The target is a cupin domain-containing protein from Phyllobacteriaceae.

Target sequence: MPMILSRSDQKPSPGGTVLFEGGEHGAPVSLFLIDTAKGEGPGLHRHPYPEMWVIHEGAARFVVGDDEHIAGPGDLVLVEACIWHGFKSIGDVRLKATCIHSNGCVIQEFKANLQD

Starting binder sequence: GRRTLRVILRGFPDYDDADALVDLLQDFTAEEAREAAEIIQAASRGEDYEEDVRDFARRYGPAAAERIRAFLERREDRYEDERYAFELTVIIEP

Nothing here was measured: the structures are computed, and the effect of each edit is inferred from how favorably a structure prediction model rates the resulting interface.

## Step 1: F12N, F28L

The sequence containing F12N and F28L is predicted to bind the target more loosely than the starting sequence, by a plain margin. F12 sits in the loop just after the binder's first strand, where its backbone hydrogen-bonds to the target's Q108. N12 keeps that bond, since it doesn't depend on the side chain. F28, in a loop further along, only grazes the target's L114 and Q115, and L28 touches L114 alone. Elsewhere, binder D14 loses its hydrogen bond to the target's S13, and E82 loses its salt bridge with the target's K11. Those two polar losses may explain part of the drop, but the edits can't be separated. The starting sequence stays the parent.

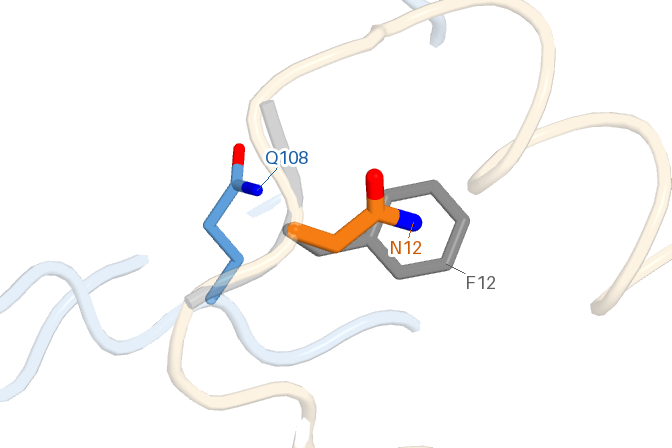
Close-up of F12N, with the old side chain in gray, the new one in orange and the target's Q108 in blue. The close-ups each come from a single predicted structure, whose polar contacts are dashed; only those that persist from model to model count as bonds in the text.

## Step 2: T4Y, D14M

There is reason to expect that T4Y and D14M together make binding to the target much weaker. T4 is on the first strand and lies against the target's K111, and Y4 does the same. D14 is in the loop before the first helix, and it has more to lose. Its side chain hydrogen-bonds to the target's S13 and to the backbone of G15, while M14 merely rests against S13. A likely reason is that methionine, with no charge and little polarity, can't replace the hydrogen bonds aspartate makes here. T4Y may still share the blame. The parent sequence is unchanged.

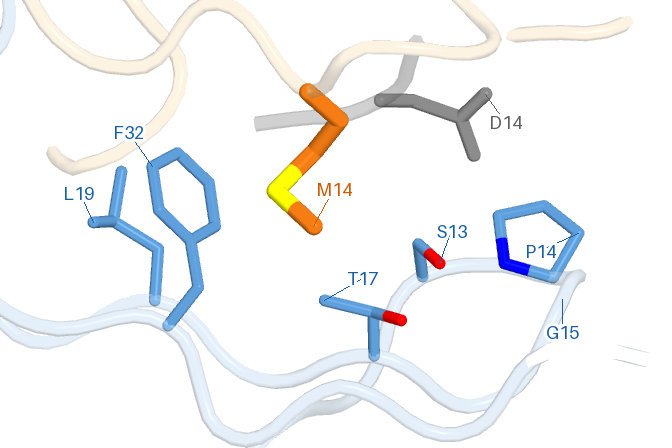
Close-up of D14M beside target residues S13, P14, G15, T17, L19 and F32.

## Step 3: V7I, F28H

The model suggests that V7I with F28H leaves affinity for the target plainly higher than before. Residue 7 is in the middle of the first strand, where its backbone pairs with the backbone of the target's F110. I7 keeps that pairing and also lays its side chain against F110. H28 forms a backbone-to-backbone hydrogen bond with the target's Q115, where F28 had only light contact. The inference for position 7 is simple: isoleucine is a slightly larger greasy side chain than valine, so it can cover more of a greasy neighbor. How much each edit contributes is unknown. Both are carried forward, and the parent sequence now has I7 and H28.

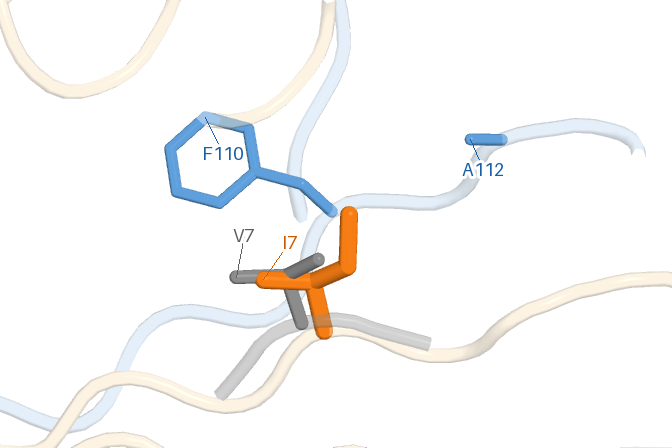
Close-up of V7I beside target residues F110 and A112.

## Step 4: Y15Q, Q26E, I92L

Consider Y15Q, Q26E and I92L. Relative to the parent sequence, the affinity of this binder for the target is predicted to be much lowered. Y15, on the first helix, rests against the target's P42 and F87; Q15 keeps P42 and loses F87. E26, in the loop after that helix, holds everything Q26 had around the target's A112 and N113, and its backbone adds a hydrogen bond to Q115. I92, on the second strand, sits against the target's L114, which L92 only brushes. The loss probably owes something to swapping an aromatic ring for a polar chain beside F87, though three edits moved at once. None is kept.

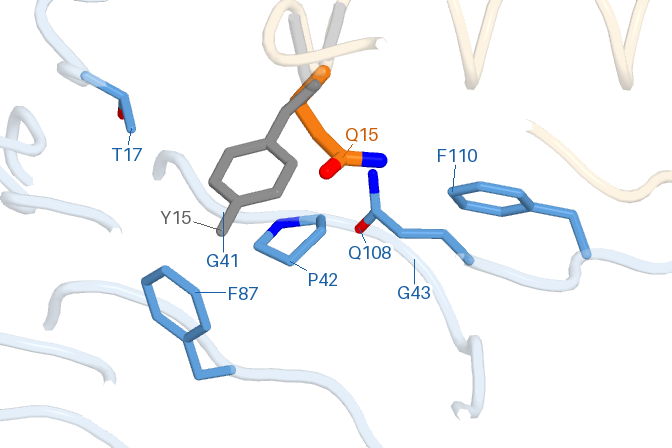
Close-up of Y15Q beside target residues T17, G41, P42, G43, F87, Q108 and F110.

## Step 5: R3L, F12Y, Y84N

R3L, F12Y and Y84N, taken together, are a predicted loss for binding, and a plain one. R3 lies in the loop leading into the first strand. It pairs backbone to backbone with the target's L114 and forms a salt bridge with D116. L3 keeps the pairing and loses the salt bridge. F12 rests against the target's T17, L19 and F32, while Y12 has only slight contact with L19 and Q108. Y84, in a loop near the binder's far end, hydrogen-bonds through its side chain to the backbones of the target's K11 and S13, and N84 has no steady contact. With contacts lost at all three positions, the drop is unsurprising, but it can't be divided among them. The parent sequence stands.

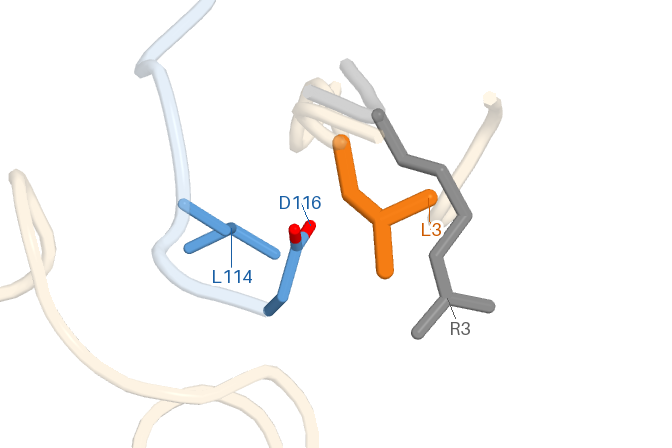
Close-up of R3L beside target residues L114 and D116.

## Step 6: D17L, H28F, R78A

The sequence containing D17L, H28F and R78A is predicted to bind the target much more loosely. The contacts at the edited positions don't explain why. Position 17, on the first helix, has no steady contact with the target before or after. F28 keeps the backbone pairing with the target's Q115 that H28 had. A78, on the fourth helix, still lies against the target's P14, as R78 did. The visible losses are elsewhere: binder R3 leaves the target's L114, T4 leaves K111 and F12 leaves T17. One possibility is that the greasy leucine at 17 suits a position with no partner on the target poorly, but nothing here isolates it. The parent sequence stays as it was.

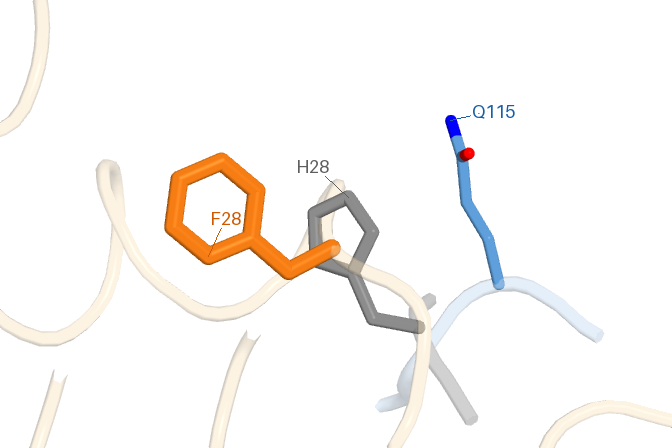
Close-up of H28F beside target residue Q115.

## Step 7: T4I, L5G, F12W

There is reason to expect that T4I, L5G and F12W make binding to the target much weaker. I4 stays against the target's K111, just as T4 did. L5, next to it on the first strand, pairs its backbone with the target's A112 and sets its side chain against A112 and L114. G5 keeps only the pairing. W12 has no steady contact, whereas F12 touches the target's T17, L19 and F32. The likeliest reading is that glycine, having no side chain, gives up the greasy cover over A112 and L114, with the loss at position 12 perhaps adding to it. The parent sequence is still the one from step 3.

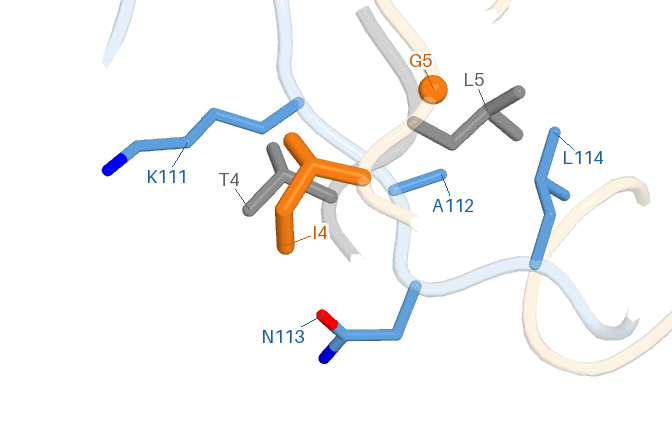
Close-up of T4I and L5G beside target residues K111, A112, N113 and L114.

## Step 8: I7L, Q26E

The model suggests that I7L with Q26E leaves affinity for the target about where it was. L7 does what I7 did, with the same backbone pairing and the same side-chain contact at the target's F110. That makes sense, as leucine and isoleucine are equally greasy and nearly the same size. E26 keeps the contacts of Q26 with the target's A112 and N113, and its side chain gains a hydrogen bond to the side chain of N113. Other contacts come and go: binder P13 picks up the target's S13 and L19, while L5 loses A112. With no predicted gain, neither edit is adopted.

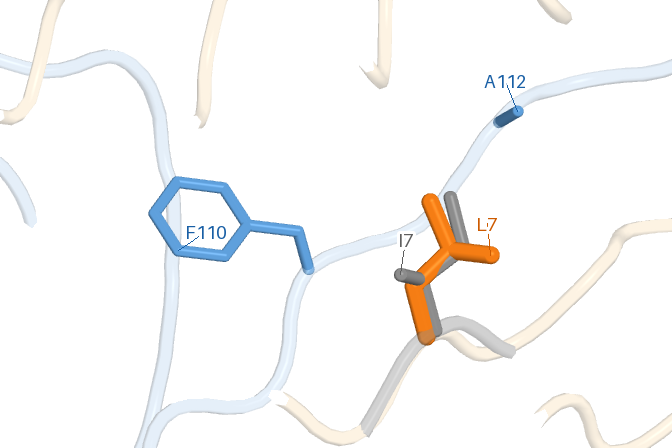
Close-up of I7L beside target residues F110 and A112.

## Step 9: R3K, I7L

Consider R3K and I7L. Relative to the parent sequence, the affinity of this binder for the target is predicted to be plainly lowered. K3 keeps the backbone pairing with the target's L114 and still rests against it, but the salt bridge to D116 is gone, even though lysine is also positively charged. L7 again matches I7 at the target's F110. Since I7L looks harmless in step 8, R3K is the likelier source of the loss, and the missing salt bridge is a reasonable suspect. That stays an inference, because I7L had a different companion there. The parent sequence doesn't change.

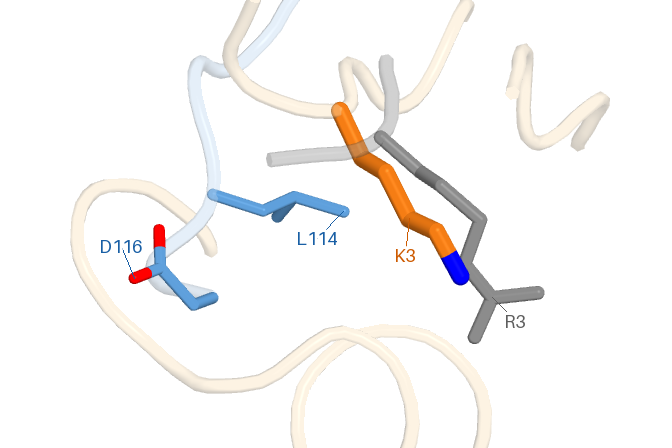
Close-up of R3K beside target residues L114 and D116.

## Step 10: R6K, D27E, H28Y

R6K, D27E and H28Y together are predicted to be binding-neutral. R6, on the first strand, has a salt bridge with the target's E109 but sits uncomfortably close to another positive charge, the target's R46. K6 rests against E109 without the salt bridge and is no longer crowded by R46. E27 loses the backbone pairing that D27 has with the target's N113, and Y28 loses the one H28 has with Q115. On contacts alone a drop would seem likely, so they don't explain this result. Perhaps relief from the like charge at R46 offsets some of the losses. The parent sequence is kept.

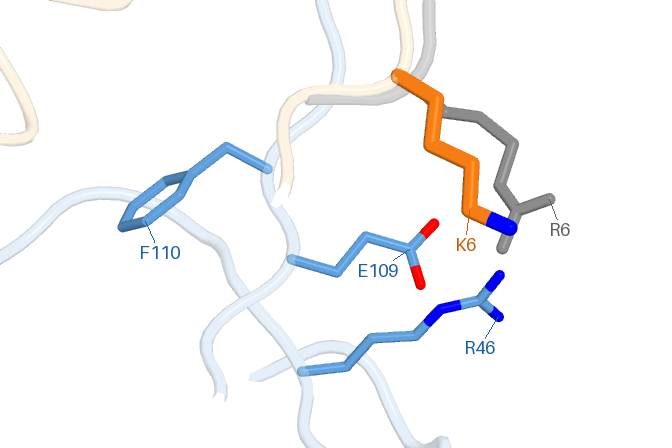
Close-up of R6K beside target residues R46, E109 and F110.

## Step 11: G11L, A33V

The sequence containing G11L and A33V is predicted to bind the target much more loosely. G11 is in the loop right after the first strand, where its backbone bonds to the target's V106 and Q108. L11 keeps the V106 pairing, loses Q108 and reaches the target's E21. V33, on the second helix, makes firmer contact with the target's L114 than A33 did. Meanwhile, neighboring F12 lets go of the target's T17 and F32. A plausible reason is size: leucine puts a bulky side chain where glycine has none, and the loop may have to shift. A33V can't be cleared, though. The parent sequence remains.

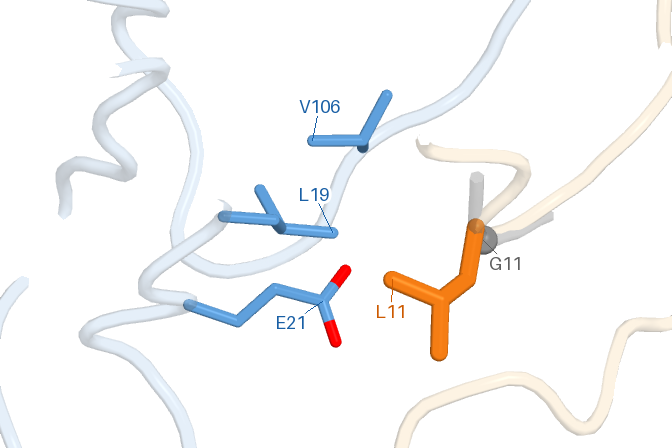
Close-up of G11L beside target residues L19, E21 and V106.

## Step 12: R3M, R78A

There is reason to expect that R3M and R78A make binding to the target neither stronger nor weaker. M3 keeps the backbone pairing and the contact with the target's L114, and loses the salt bridge to D116. A78 only skims the target's P14, where R78 rested against it. This complicates the story at position 3, because L3 and K3 lose the same salt bridge in sequences predicted to be worse. Losing that bridge is therefore not enough to predict a drop. Methionine's long, flexible, greasy chain may compensate, but the contacts don't show how. The parent sequence holds.

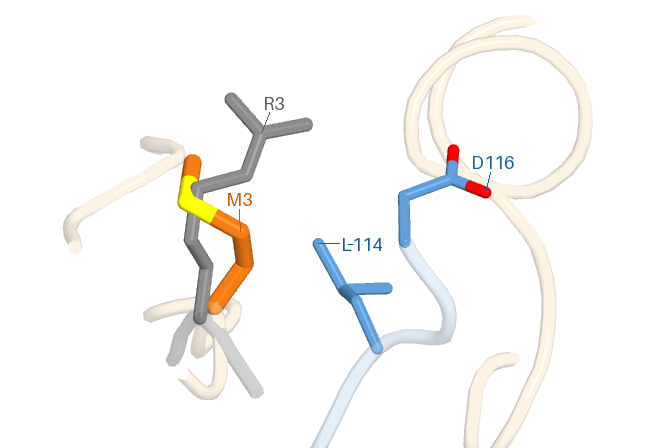
Close-up of R3M beside target residues L114 and D116.

## Step 13: A18Y, V22W

The model suggests that A18Y with V22W leaves affinity for the target much lower than before. Both positions are on the first helix, and A18 and V22 both touch the target's F110. Y18 moves to the target's P42 and Q108, with a side-chain hydrogen bond to Q108. W22 keeps F110 and adds A112. So the edited positions gain contacts while the prediction gets much worse. The probable reason is bulk: two large rings replace two small side chains where the helix lies close to the target. The parent sequence goes on unchanged.

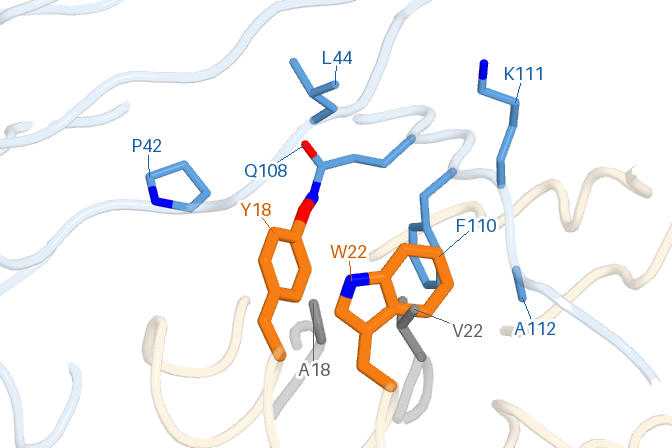
Close-up of A18Y and V22W beside target residues P42, L44, Q108, F110, K111 and A112.

## Step 14: R6Y, Q26E, H28L

Consider R6Y, Q26E and H28L. Relative to the parent sequence, the affinity of this binder for the target is predicted to be plainly raised. Y6 gives up the salt bridge with the target's E109 and the clash of charges with R46, and lies across E109 and K111 instead. E26 keeps its hold on A112 and N113 and adds a side-chain hydrogen bond to N113. L28 keeps the backbone pairing with Q115. The gain may come largely from the broad, uncharged ring at position 6, since Q26E brings no improvement in step 8, but no variant tests R6Y alone. All three edits are carried forward, so the parent sequence now has Y6, I7, E26 and L28.

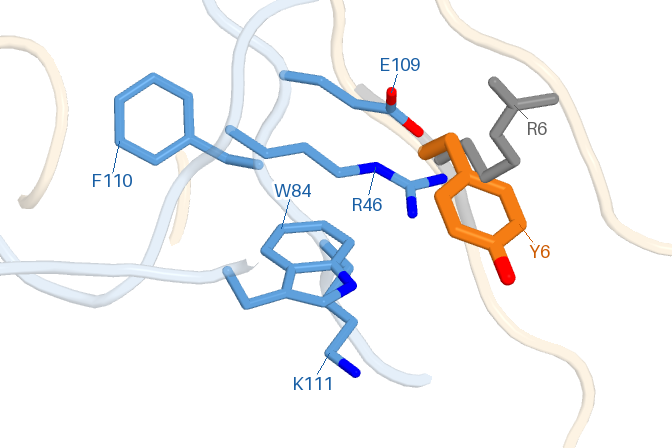
Close-up of R6Y beside target residues R46, W84, E109, F110 and K111.

## Step 15: Y6W, R10F, E26F

Y6W, R10F and E26F are together a predicted loss for binding, plain in size. W6 touches more than Y6 did, adding the target's R46 and W84 to E109 and K111. F10, at the end of the first strand, rests against the target's I107 just as R10 does. F26 swaps its place at N113 for contact with the target's F110, K111 and A112, and both of E26's hydrogen bonds to N113 disappear. That is the clearest loss at an edited position, and it fits the chemistry, as phenylalanine's side chain can't hydrogen-bond. The other two edits may contribute. The parent sequence from step 14 stays.

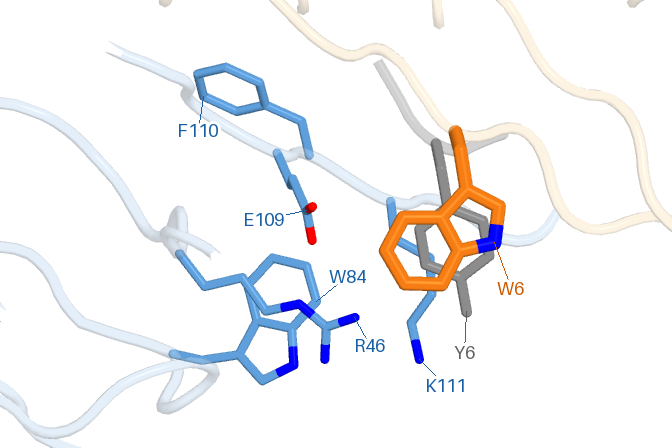
Close-up of Y6W beside target residues R46, W84, E109, F110 and K111.

## Step 16: L9S, F12N

The sequence containing L9S and F12N is predicted to bind the target much more loosely. L9, on the first strand, pairs its backbone with the target's Q108 and covers F110 with its side chain. S9 keeps the pairing and adds a side-chain hydrogen bond to Q108, but no longer covers F110. N12 has the same light contacts as F12, plus a touch of F110. The likely reason is that serine is too small and polar to replace leucine against an aromatic ring. F12N also sits in a losing pair in step 1, so it may add to the damage. The parent sequence is unchanged.

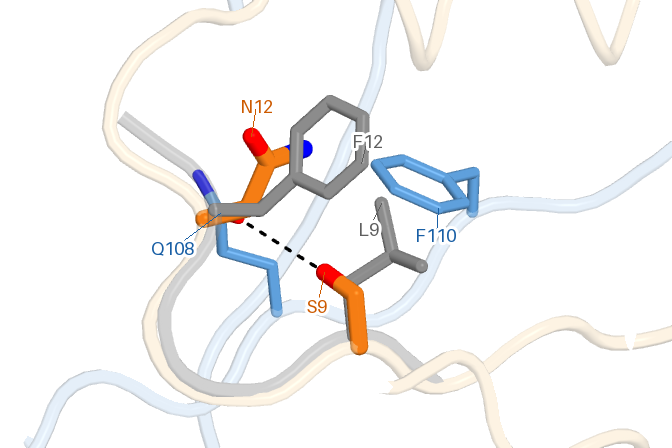
Close-up of L9S and F12N beside target residues Q108 and F110.

## The best sequence

The overall best is the sequence from step 14. It differs from the start by R6Y, V7I, Q26E and F28L, and is predicted to bind far more tightly than the start does.

Final binder sequence: GRRTLYIILRGFPDYDDADALVDLLEDLTAEEAREAAEIIQAASRGEDYEEDVRDFARRYGPAAAERIRAFLERREDRYEDERYAFELTVIIEP

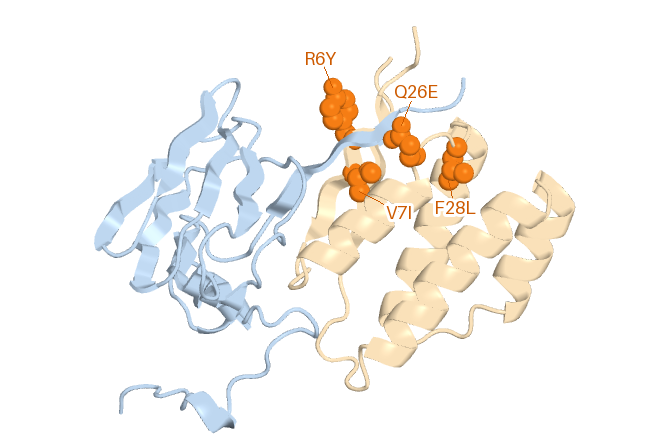
The whole final complex, with the target in pale blue, the binder in pale orange and the side chains that differ from the start as orange spheres.

## What this target wants from a binder

The predictions favor a binder whose first strand pairs its backbone with the target's 108 to 114 stretch, through positions 3, 5, 7 and 9. Positions 5, 7 and 9 want greasy side chains to cover the target's F110, A112 and L114. Isoleucine and leucine look interchangeable at 7, while glycine at 5 and serine at 9 appear in much weaker sequences. At 6, tyrosine is the best-supported choice, and more bulk or a positive charge near the target's R46 shows no advantage.

Around the strand, keep glycine at 11, phenylalanine at 12 and aspartate at 14. Every replacement tried at these three came in a weaker sequence, always with company. On the first helix, keep tyrosine at 15 and small side chains at 18 and 22. At 26, a polar side chain that can hydrogen-bond to the target's N113 is favored over a greasy ring. Position 28 is forgiving, and its backbone pairing matters more visibly than its side chain. Arginine at 3 is the safe choice, though methionine seems tolerated.

Avoid adding bulk where the binder lies close to the target, and avoid trading greasy cover over F110 for polarity. Most of these edits were tried in groups, so single-edit variants would be the best next test.